# Antibody replacements at the interface with a peptidase inhibitor family I36 protein

The target is a peptidase inhibitor family I36 protein from Streptosporangiales.

Target sequence: MNGIVRRVSLTVAGAAVAAGVTVPVSAAHADEPLPCPRIFGVLCVFTGPNGHGELRLFRHEEQFLAPPVRSAQNQSPLPWCLYRDPGFNGEHREIDRGQTIGDLGFHAHSARPGNCPA

Starting Fv, with heavy (HC) and light (LC) chains each numbered sequentially: VH: QVHLVQSGAEVKEPGSSVTVSCKASGGTFDFSAFSWVRQAPGQGLEWMGGIVPAVGLTTSAQRFQGRVTFTADESTTTVYMDLSSLRSDDTAVYYCARNGPEDNPWGRGGSESDFASWGQGTLVTVSS VL: EIVMTQSPATLSLSSGERATLSCRASRSVGIYVAWYQQKPGQAPRLLIYDTSKRATGFSARFAGSGSGTEFTLTISSLQSEDSAIYYCQQDSRSSPPTFGQGTKVEIK

Modelled complex:
């Protein structure tokens, strides 16, 4: 059982989190760590912002994420690119090794290791 | 308040395998990351790898890939390390360790600190 | 791999003195440094995590500070039970966790 995340169903009521509430302006500094298991070699993602919602862990690319994800922590030696649309399409955001992004700014439906396209 | 109890010391022949167990009590088991760290006599600490039992995800340090396997038994809240093809320089105390202490509110891994809980260690001696 | 380098190797001080232990990372680890205390015949014991947060069971005499590549553990008034080896460890999540080689603290 490797490379495929076993979903953990967790209901977290983030009702106070309004649409458009983003990670604080300190984007030039690292975001707060997400509640990820501390295991090296994975991309750790959540369906909600700031580590809310369902946790998933990936070792390999994912062409289709359902439900889509909104926050991520890269616990791997490579950058990852997260895409709005399935199949590595649409708006994207790069997450460097060791980086935390508390709110991607969109719902990501695919992800793969490596830099985002230019 | 998490307690990790490891299996007893082992004396092994070169070329054989060893399995060290680590039974966890208290705290959450499934979504925690459990790591194995070894310490050769008079030496420092070396991370070997670990497991997240809830998803069966394992990772290992490069130098042990192909020789180490990590498993978990949720029913007994026990994690295992199997190290094969033993050689004399594998003589060490093997520790299991768990991240903590932040509880998760709904059974996911929660906020993890570094290695908050350690087993008592298991001496594995590989005879010549 | 991120190499953690500790100094000094041994620190011999009198009871009541202030001990300062240094830890340097080969590249930035943010704030993700932990310190462990290990006494002879015992497992390591988490003392400090995330640079400056004290683990349960350690007094305020222990304080951690630093960021990026430079980290310090300070023991403000050494007591006999503080004699141990202290290890720093990074978990920046950009590489596998690594430990420094340790600083032995002795009471004269």
């Amino acid at each position: 059982m490797n490379g495929i995340v076993r979903r953990v169903s967790l209901t977290v009521a983030g009702a106070a989190v309004a649409a458009g509430v983003t990670v604080p302006v300190s984007a030039a500094h690292a975001d707060e760590p997400l509640p990820c298991p501390r295991i090296f070699g994975v991309l750790c993602v959540f369906t909600g912002p700031n580590g809310h919602g369902e946790l998933r862990l990936f070792r390999h690319e994912e062409q289709f994420l359902a439900p889509p994800v909104r926050s991520a922590q890269n616990q791997s030696p490579l950058p990852w690119c997260l895409y709005r649309d399935p199949g590595f399409n649409g708006e994207h955001r790069e997450i460097d090794r060791g980086q935390t992004i508390g709110d991607l700014g969109f719902h990501a439906h695919s992800a793969r290791p490596g830099n985002c396209p230019a | 308040q998490v307690h990790l109890v490891q299996s007893g010391a082992e004396v092994k022949e070169p070329g054989s395998s060893v399995t060290v167990s680590c039974k966890a009590s208290g705290g959450t088991f499934d979504f925690s990351a459990f790591s194995w760290v070894r310490q050769a006599p008079g030496q420092g600490l070396e991370w070997m790898g670990g497991i997240v039992p809830a998803v069966g995800l394992t990772t290992s340090a490069q130098r042990f890939q192909g020789r180490v396997t990590f498993t978990a038994d949720e029913s007994t809240t026990t994690v295992y390390m199997d190290l094969s093809s033993l050689r004399s320089d594998d003589t060490a105390v093997y520790y299991c360790a768990r991240n903590g202490p932040e509880d998760n509110p709904w059974g996911r891994g929660g906020s993890e600190s570094d290695f908050a809980s350690w087993g008592q260690g298991t001496l594995v001696t590989v005879s010549s | 791999e991120i190499v953690m380098t500790q100094s000094p190797a041994t620190l011999s001080l009198s009871s009541g003195e202030r001990a300062t232990l240094s830890c340097r990372a080969s590249r930035s680890v943010g704030i993700y440094v932990a310190w462990y205390q290990q006494k002879p015949g015992q497992a390591p014991r988490l003392l400090i995590y995330d640079t400056s947060k004290r683990a349960t069971g350690f007094s305020a005499r222990f304080a951690g500070s630093g960021s990026g590549t430079e980290f310090t553990l300070t023991i403000s008034s050494l007591q006999s039970e503080d004699s141990a080896i202290y290890y720093c460890q990074q978990d920046s999540r950009s590489s596998p966790p690594t430990f420094g080689q340790g600083t032995k603290v002795e009471i004269k």

All structures and changes in binding described here are computed predictions, not measurements.

## CDR-H2 and the third CDR loops

The first step, HC L57F + LC S94N, leaves predicted affinity about the same, so the starting design remains the baseline. The phenylalanine in CDR-H2 keeps leucine's contacts with target I39 and V42 and adds R59. In CDR-L3, asparagine adds a backbone hydrogen bond to target R97 and contact with G98. Losses elsewhere, including HC T59 packing against target F40, may offset these gains.

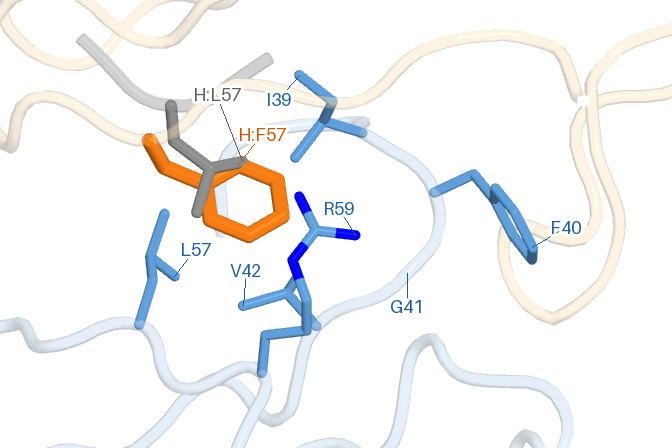
HC L57F is shown near target I39, V42 and R59, with the old side chain gray, the new one orange and target residues blue. These views use one predicted model apiece and draw its polar contacts as dashes; the discussion ignores those that don't recur across predictions.

HC N99Q + LC R93D ranks worse and is dropped. The CDR-H3 glutamine stays against target R38 and adds a hydrogen bond to its backbone. The CDR-L3 aspartate forms a salt bridge with that same residue but loses arginine's contact with target Q73, while HC T59 leaves target I39. The new polar bonds apparently do not compensate.

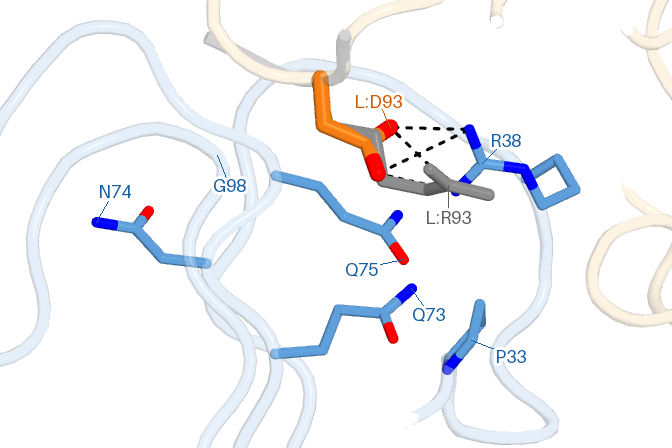
LC R93D is shown with target R38, Q73, Q75 and G98.

With HC L57G + HC T59S, the modelled interaction gets weaker, and the baseline stands. Glycine only grazes target I39, where leucine lay against both I39 and V42. Serine preserves threonine's hydrogen bond to the target F40 backbone but not its packing with I39 and F40. Both replacements remove carbon from a hydrophobic patch, a likely cause of the decline.

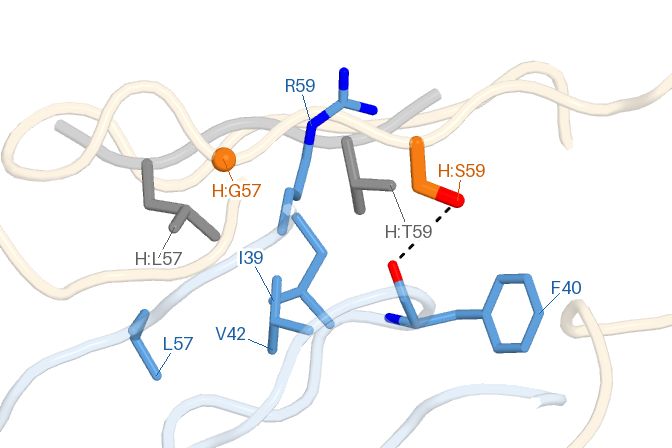
HC L57G + HC T59S is shown with target I39, F40 and V42.

HC R108Q + LC S95Q is predicted to bind more weakly and is set aside. HC 108, in CDR-H3, loses a faint contact with target P35, while LC 95 remains at the edge of target F40. The cost may lie in the accompanying repositioning, which separates HC L57 from target I39 and LC R93 from target Q73.

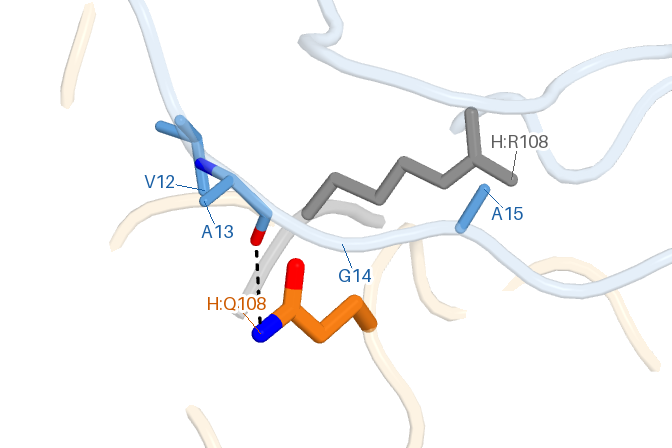
HC R108Q is shown near target V12 to A15, with the old binder overlaid on the new pose.

HC T58A + LC R93L is predicted to bind more tightly and becomes the baseline. Alanine retains the hydrogen bond to target R59, which uses the binder's backbone. Leucine keeps contact with target Q75 and the backbone bond to S76, and trades Q73 for R38 and F40. An uncharged aliphatic group plausibly suits these neighbors better than arginine, although the two replacements are not tested separately.

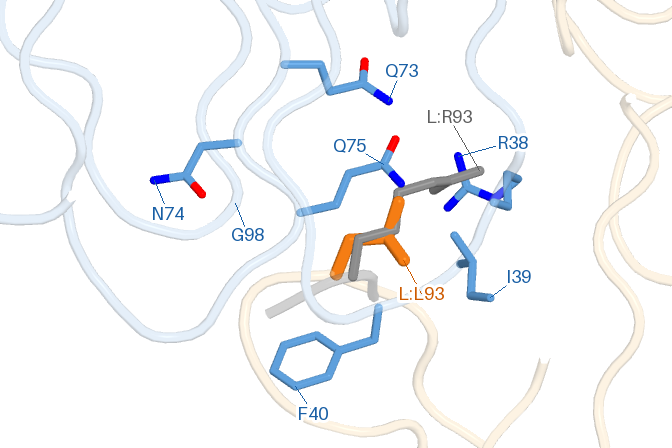
LC R93L is shown with target R38, F40, Q73 and Q75.

## The loops around target R38 and F40

HC F31Y + HC F115R ranks about level with the baseline and is not adopted. In CDR-H1, tyrosine only brushes target L55, against which phenylalanine rested. HC 115, previously without a stable contact, now puts a positive charge near target R38. Both changes look unfavorable, so the contacts do not explain the neutral result.

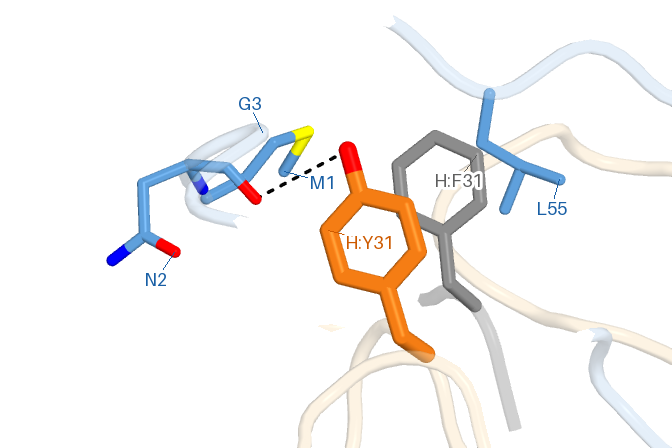
HC F31Y is shown with target M1, N2, G3 and L55.

For HC A33S + LC L93F, predicted affinity is lower, and neither is kept. The CDR-H1 serine gains a hydrogen bond to the target R38 backbone but loses alanine's contact with P37. Phenylalanine leaves target R38 and F40 for Q73 and G98, and framework residue HC W47 also parts from target F40. Poorer coverage of that aromatic ring may be responsible.

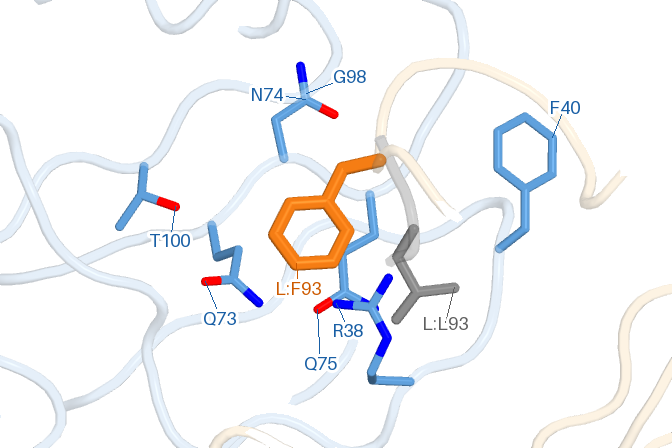
LC L93F is shown with target R38, F40, Q73, Q75 and G98.

The next step, HC A58R + HC P105V, ranks worse and is discarded. Arginine loses the backbone hydrogen bond to target R59, perhaps because a long, positive side chain sits poorly near another arginine. The CDR-H3 valine merely exchanges a glancing contact with target P37 for similar ones with L34 and P35.

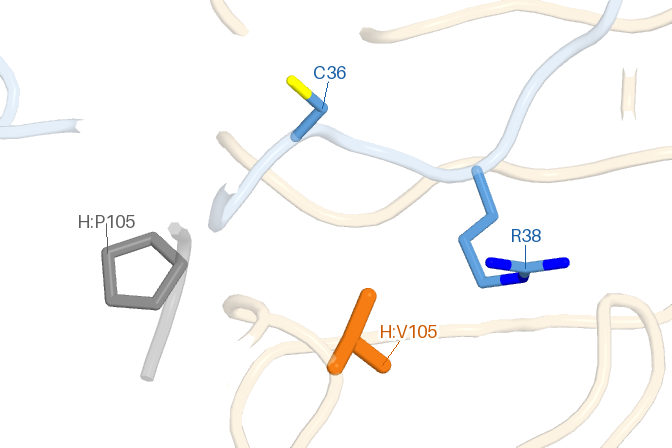
HC P105V is shown near target C36 and R38, with the old binder overlaid on the new pose.

HC F115M + LC S94Q weakens the modelled interaction, leaving the baseline unchanged. Neither residue at HC 115 engages the target steadily. Serine at LC 94 rests against target R97, whereas glutamine only skims it. The longer side chain may disturb CDR-L3, since the backbone bond between LC L93 and target S76 also disappears.

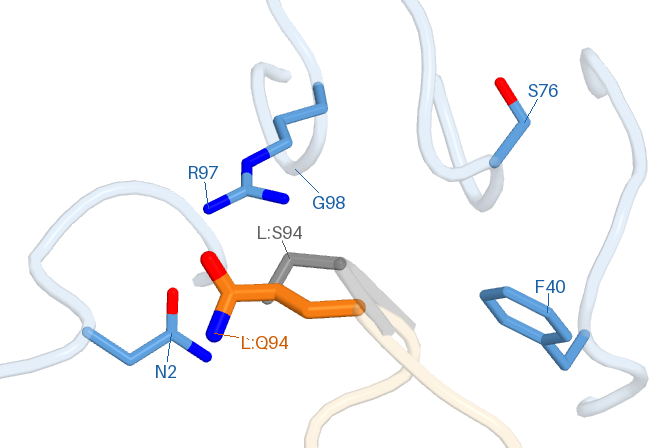
LC S94Q is shown with target F40, S76 and R97.

With HC G107I + LC L93Y, predicted affinity is far lower, and the pair is dropped. Tyrosine reaches target Q73 but loses leucine's contact with F40 and its backbone bond to S76. HC 107 moves from the edge of target C36 to the edge of R7. New salt bridges from HC D114 and LC D50 to target R38 do not rescue the design. Added bulk may distort either loop.

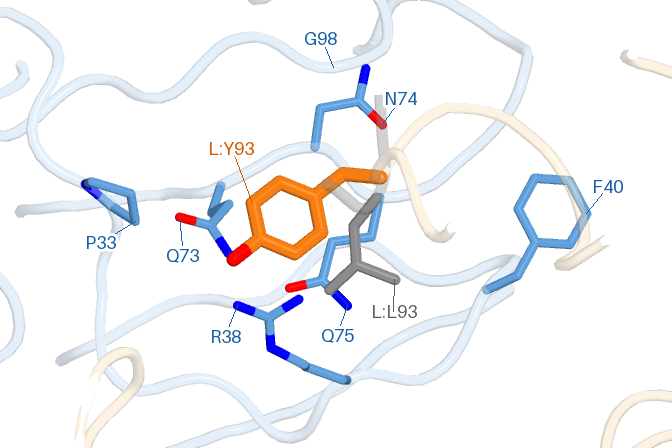
LC L93Y is shown with target R38, F40, Q73 and Q75.

## The heavy-chain CDRs and CDR-L3

HC F31K + HC L57I strengthens the modelled interaction, and both are carried forward. Lysine gives up phenylalanine's contact with target L55 and finds no stable partner in this model. Isoleucine stays against target L57 and exchanges V42 for R59, while HC V55 also settles against target L57. A better fit of CDR-H2 along this target strand is a plausible reason, though lysine may contribute.

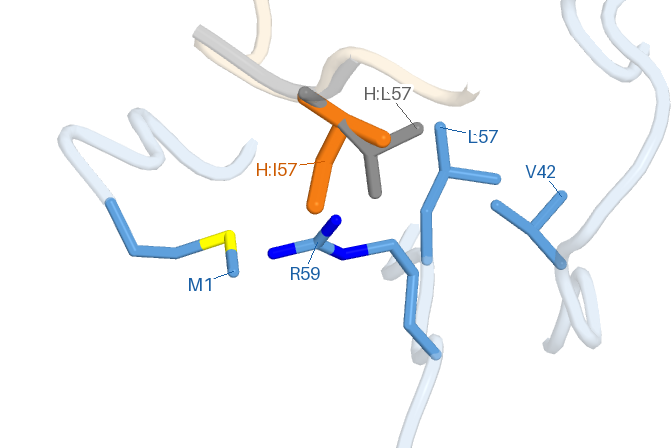
HC L57I is shown near target V42, L57 and R59, with the old binder overlaid on the new pose.

HC R108Q + LC S94L is predicted to bind more weakly and is not retained. In this baseline, HC R108 lies against target P33 and R38, so glutamine removes packing along with a like-charge pairing. Leucine trades serine's packing with target R97 for a backbone hydrogen bond to it and contact with G98. HC W47 also loses target F40, and HC N99 loses target R38, which may add to the cost.

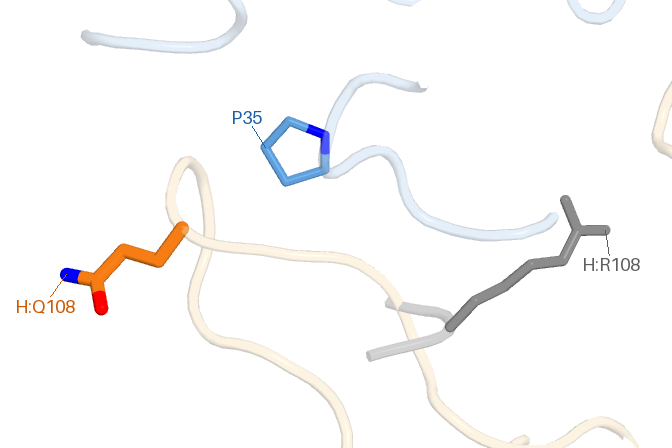
HC R108Q is shown near target P35, with the old binder overlaid on the new pose.

HC R108Q + LC P96F ranks far worse, so the baseline holds. Glutamine again forfeits the contacts with target P33 and R38. Phenylalanine meets target F40, as proline does, so contacts alone do not explain the size of the drop. Proline's rigid ring may help shape CDR-L3.

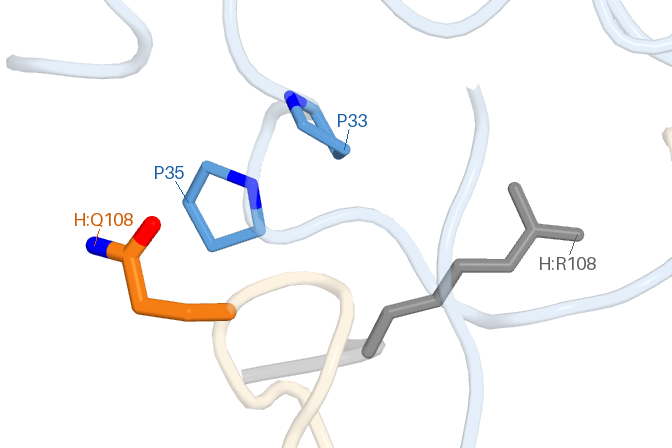
HC R108Q is shown near target P33 and P35, with the old binder overlaid on the new pose.

After HC K31L + HC A33L, the modelled interaction is much weaker, and both are discarded. HC L31 gains only a marginal contact with target V5. HC L33 presses against target R38 and I39, where alanine only grazed R38. Meanwhile HC N99 loses target R38 and LC L93 loses target F40, suggesting that the larger side chain crowds the center of the site.

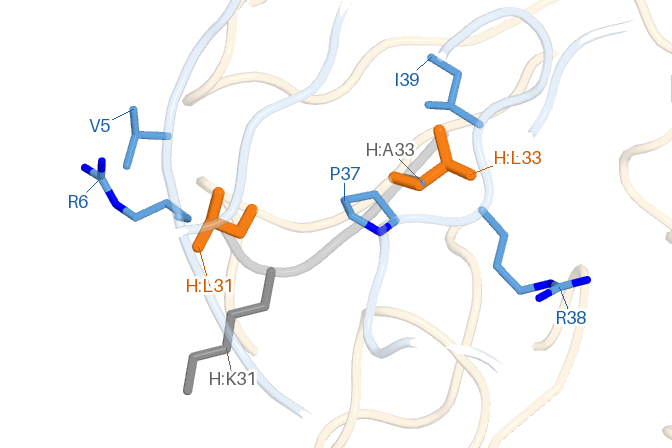
HC K31L + HC A33L is shown with target V5, P37, R38 and I39.

## The surroundings of target R38 and R97

For HC S32I + HC E112G + LC D91S, predicted affinity is higher, and this design becomes the baseline. HC 32 and HC 112, formerly without stable contacts, now lightly touch target P37 and R38, respectively. Serine removes the salt bridge from LC 91 to target R38, while HC A33 gains contact with target I39. These contacts do not clearly explain the gain. Removing two acidic groups may lower the cost of shedding water on binding.

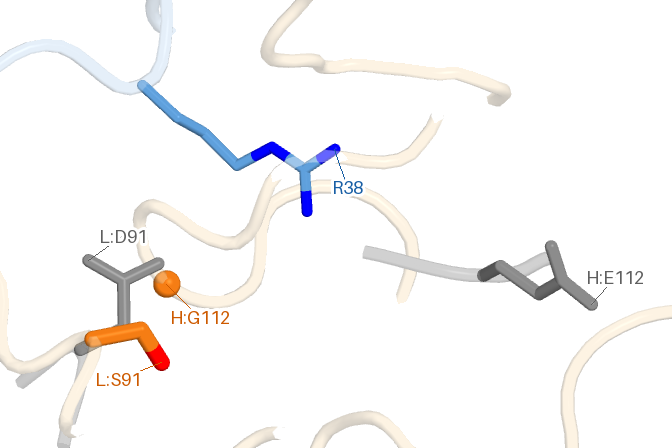
LC D91S + HC E112G is shown with target R38.

HC N104A + LC Y32M + LC S94L ranks worse and is not kept. HC 104 and the CDR-L1 position LC 32 lack stable target contacts before and after, and leucine lies against target R97 as serine does. The effect may be indirect: HC W47 loses target F40, although HC V55 gains target L55.

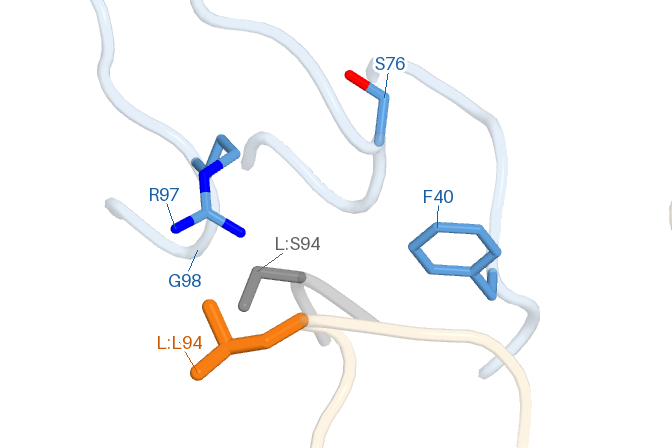
LC S94L is shown with target F40, S76, R97 and G98.

## The whole interface

The best design carries HC F31K + S32I + L57I + T58A + E112G and LC D91S + R93L. It is predicted to bind far more tightly than the start, and its interface is modelled with confidence.

Final sequence: VH: QVHLVQSGAEVKEPGSSVTVSCKASGGTFDKIAFSWVRQAPGQGLEWMGGIVPAVGIATSAQRFQGRVTFTADESTTTVYMDLSSLRSDDTAVYYCARNGPEDNPWGRGGSGSDFASWGQGTLVTVSS VL: EIVMTQSPATLSLSSGERATLSCRASRSVGIYVAWYQQKPGQAPRLLIYDTSKRATGFSARFAGSGSGTEFTLTISSLQSEDSAIYYCQQSSLSSPPTFGQGTKVEIK

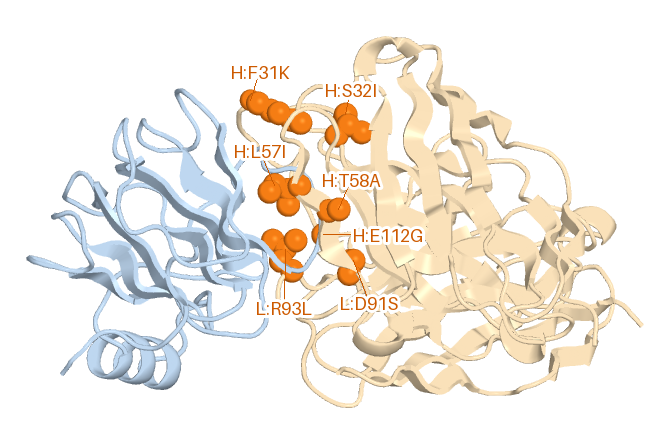
The final complex is shown with the target pale blue, the binder pale orange and side chains that differ from the start as orange spheres.

The predictions favor close, largely nonpolar coverage of target P37, I39, F40 and L57. HC W47 and LC P96 meet target F40, a small HC A33 meets target I39, and aliphatic HC V52, V55 and I57 gather around target L57, with HC V52 also reaching target P37 and I39. HC T59 hydrogen-bonds to the target F40 backbone, and the HC A58 backbone bonds to target R59. Target R38 is held by contact with HC N99, a backbone bond with HC G100 and a salt bridge with acidic HC E102. In CDR-L3, the favored residues are leucine at LC 93, which ends up against target Q75, and a small polar residue at LC 94, beside target R97.

Because replacements always come in groups, preferences at single positions remain inferences. The predictions disfavor designs with aromatic residues at LC 93 or LC 96, leucine at HC 33, isoleucine at HC 107, arginine at HC 58, glutamine at HC 108, or trimmed side chains at HC 57 and HC 59. They also give little reason to pursue extra salt bridges to target R38 at the expense of nearby packing and backbone hydrogen bonds.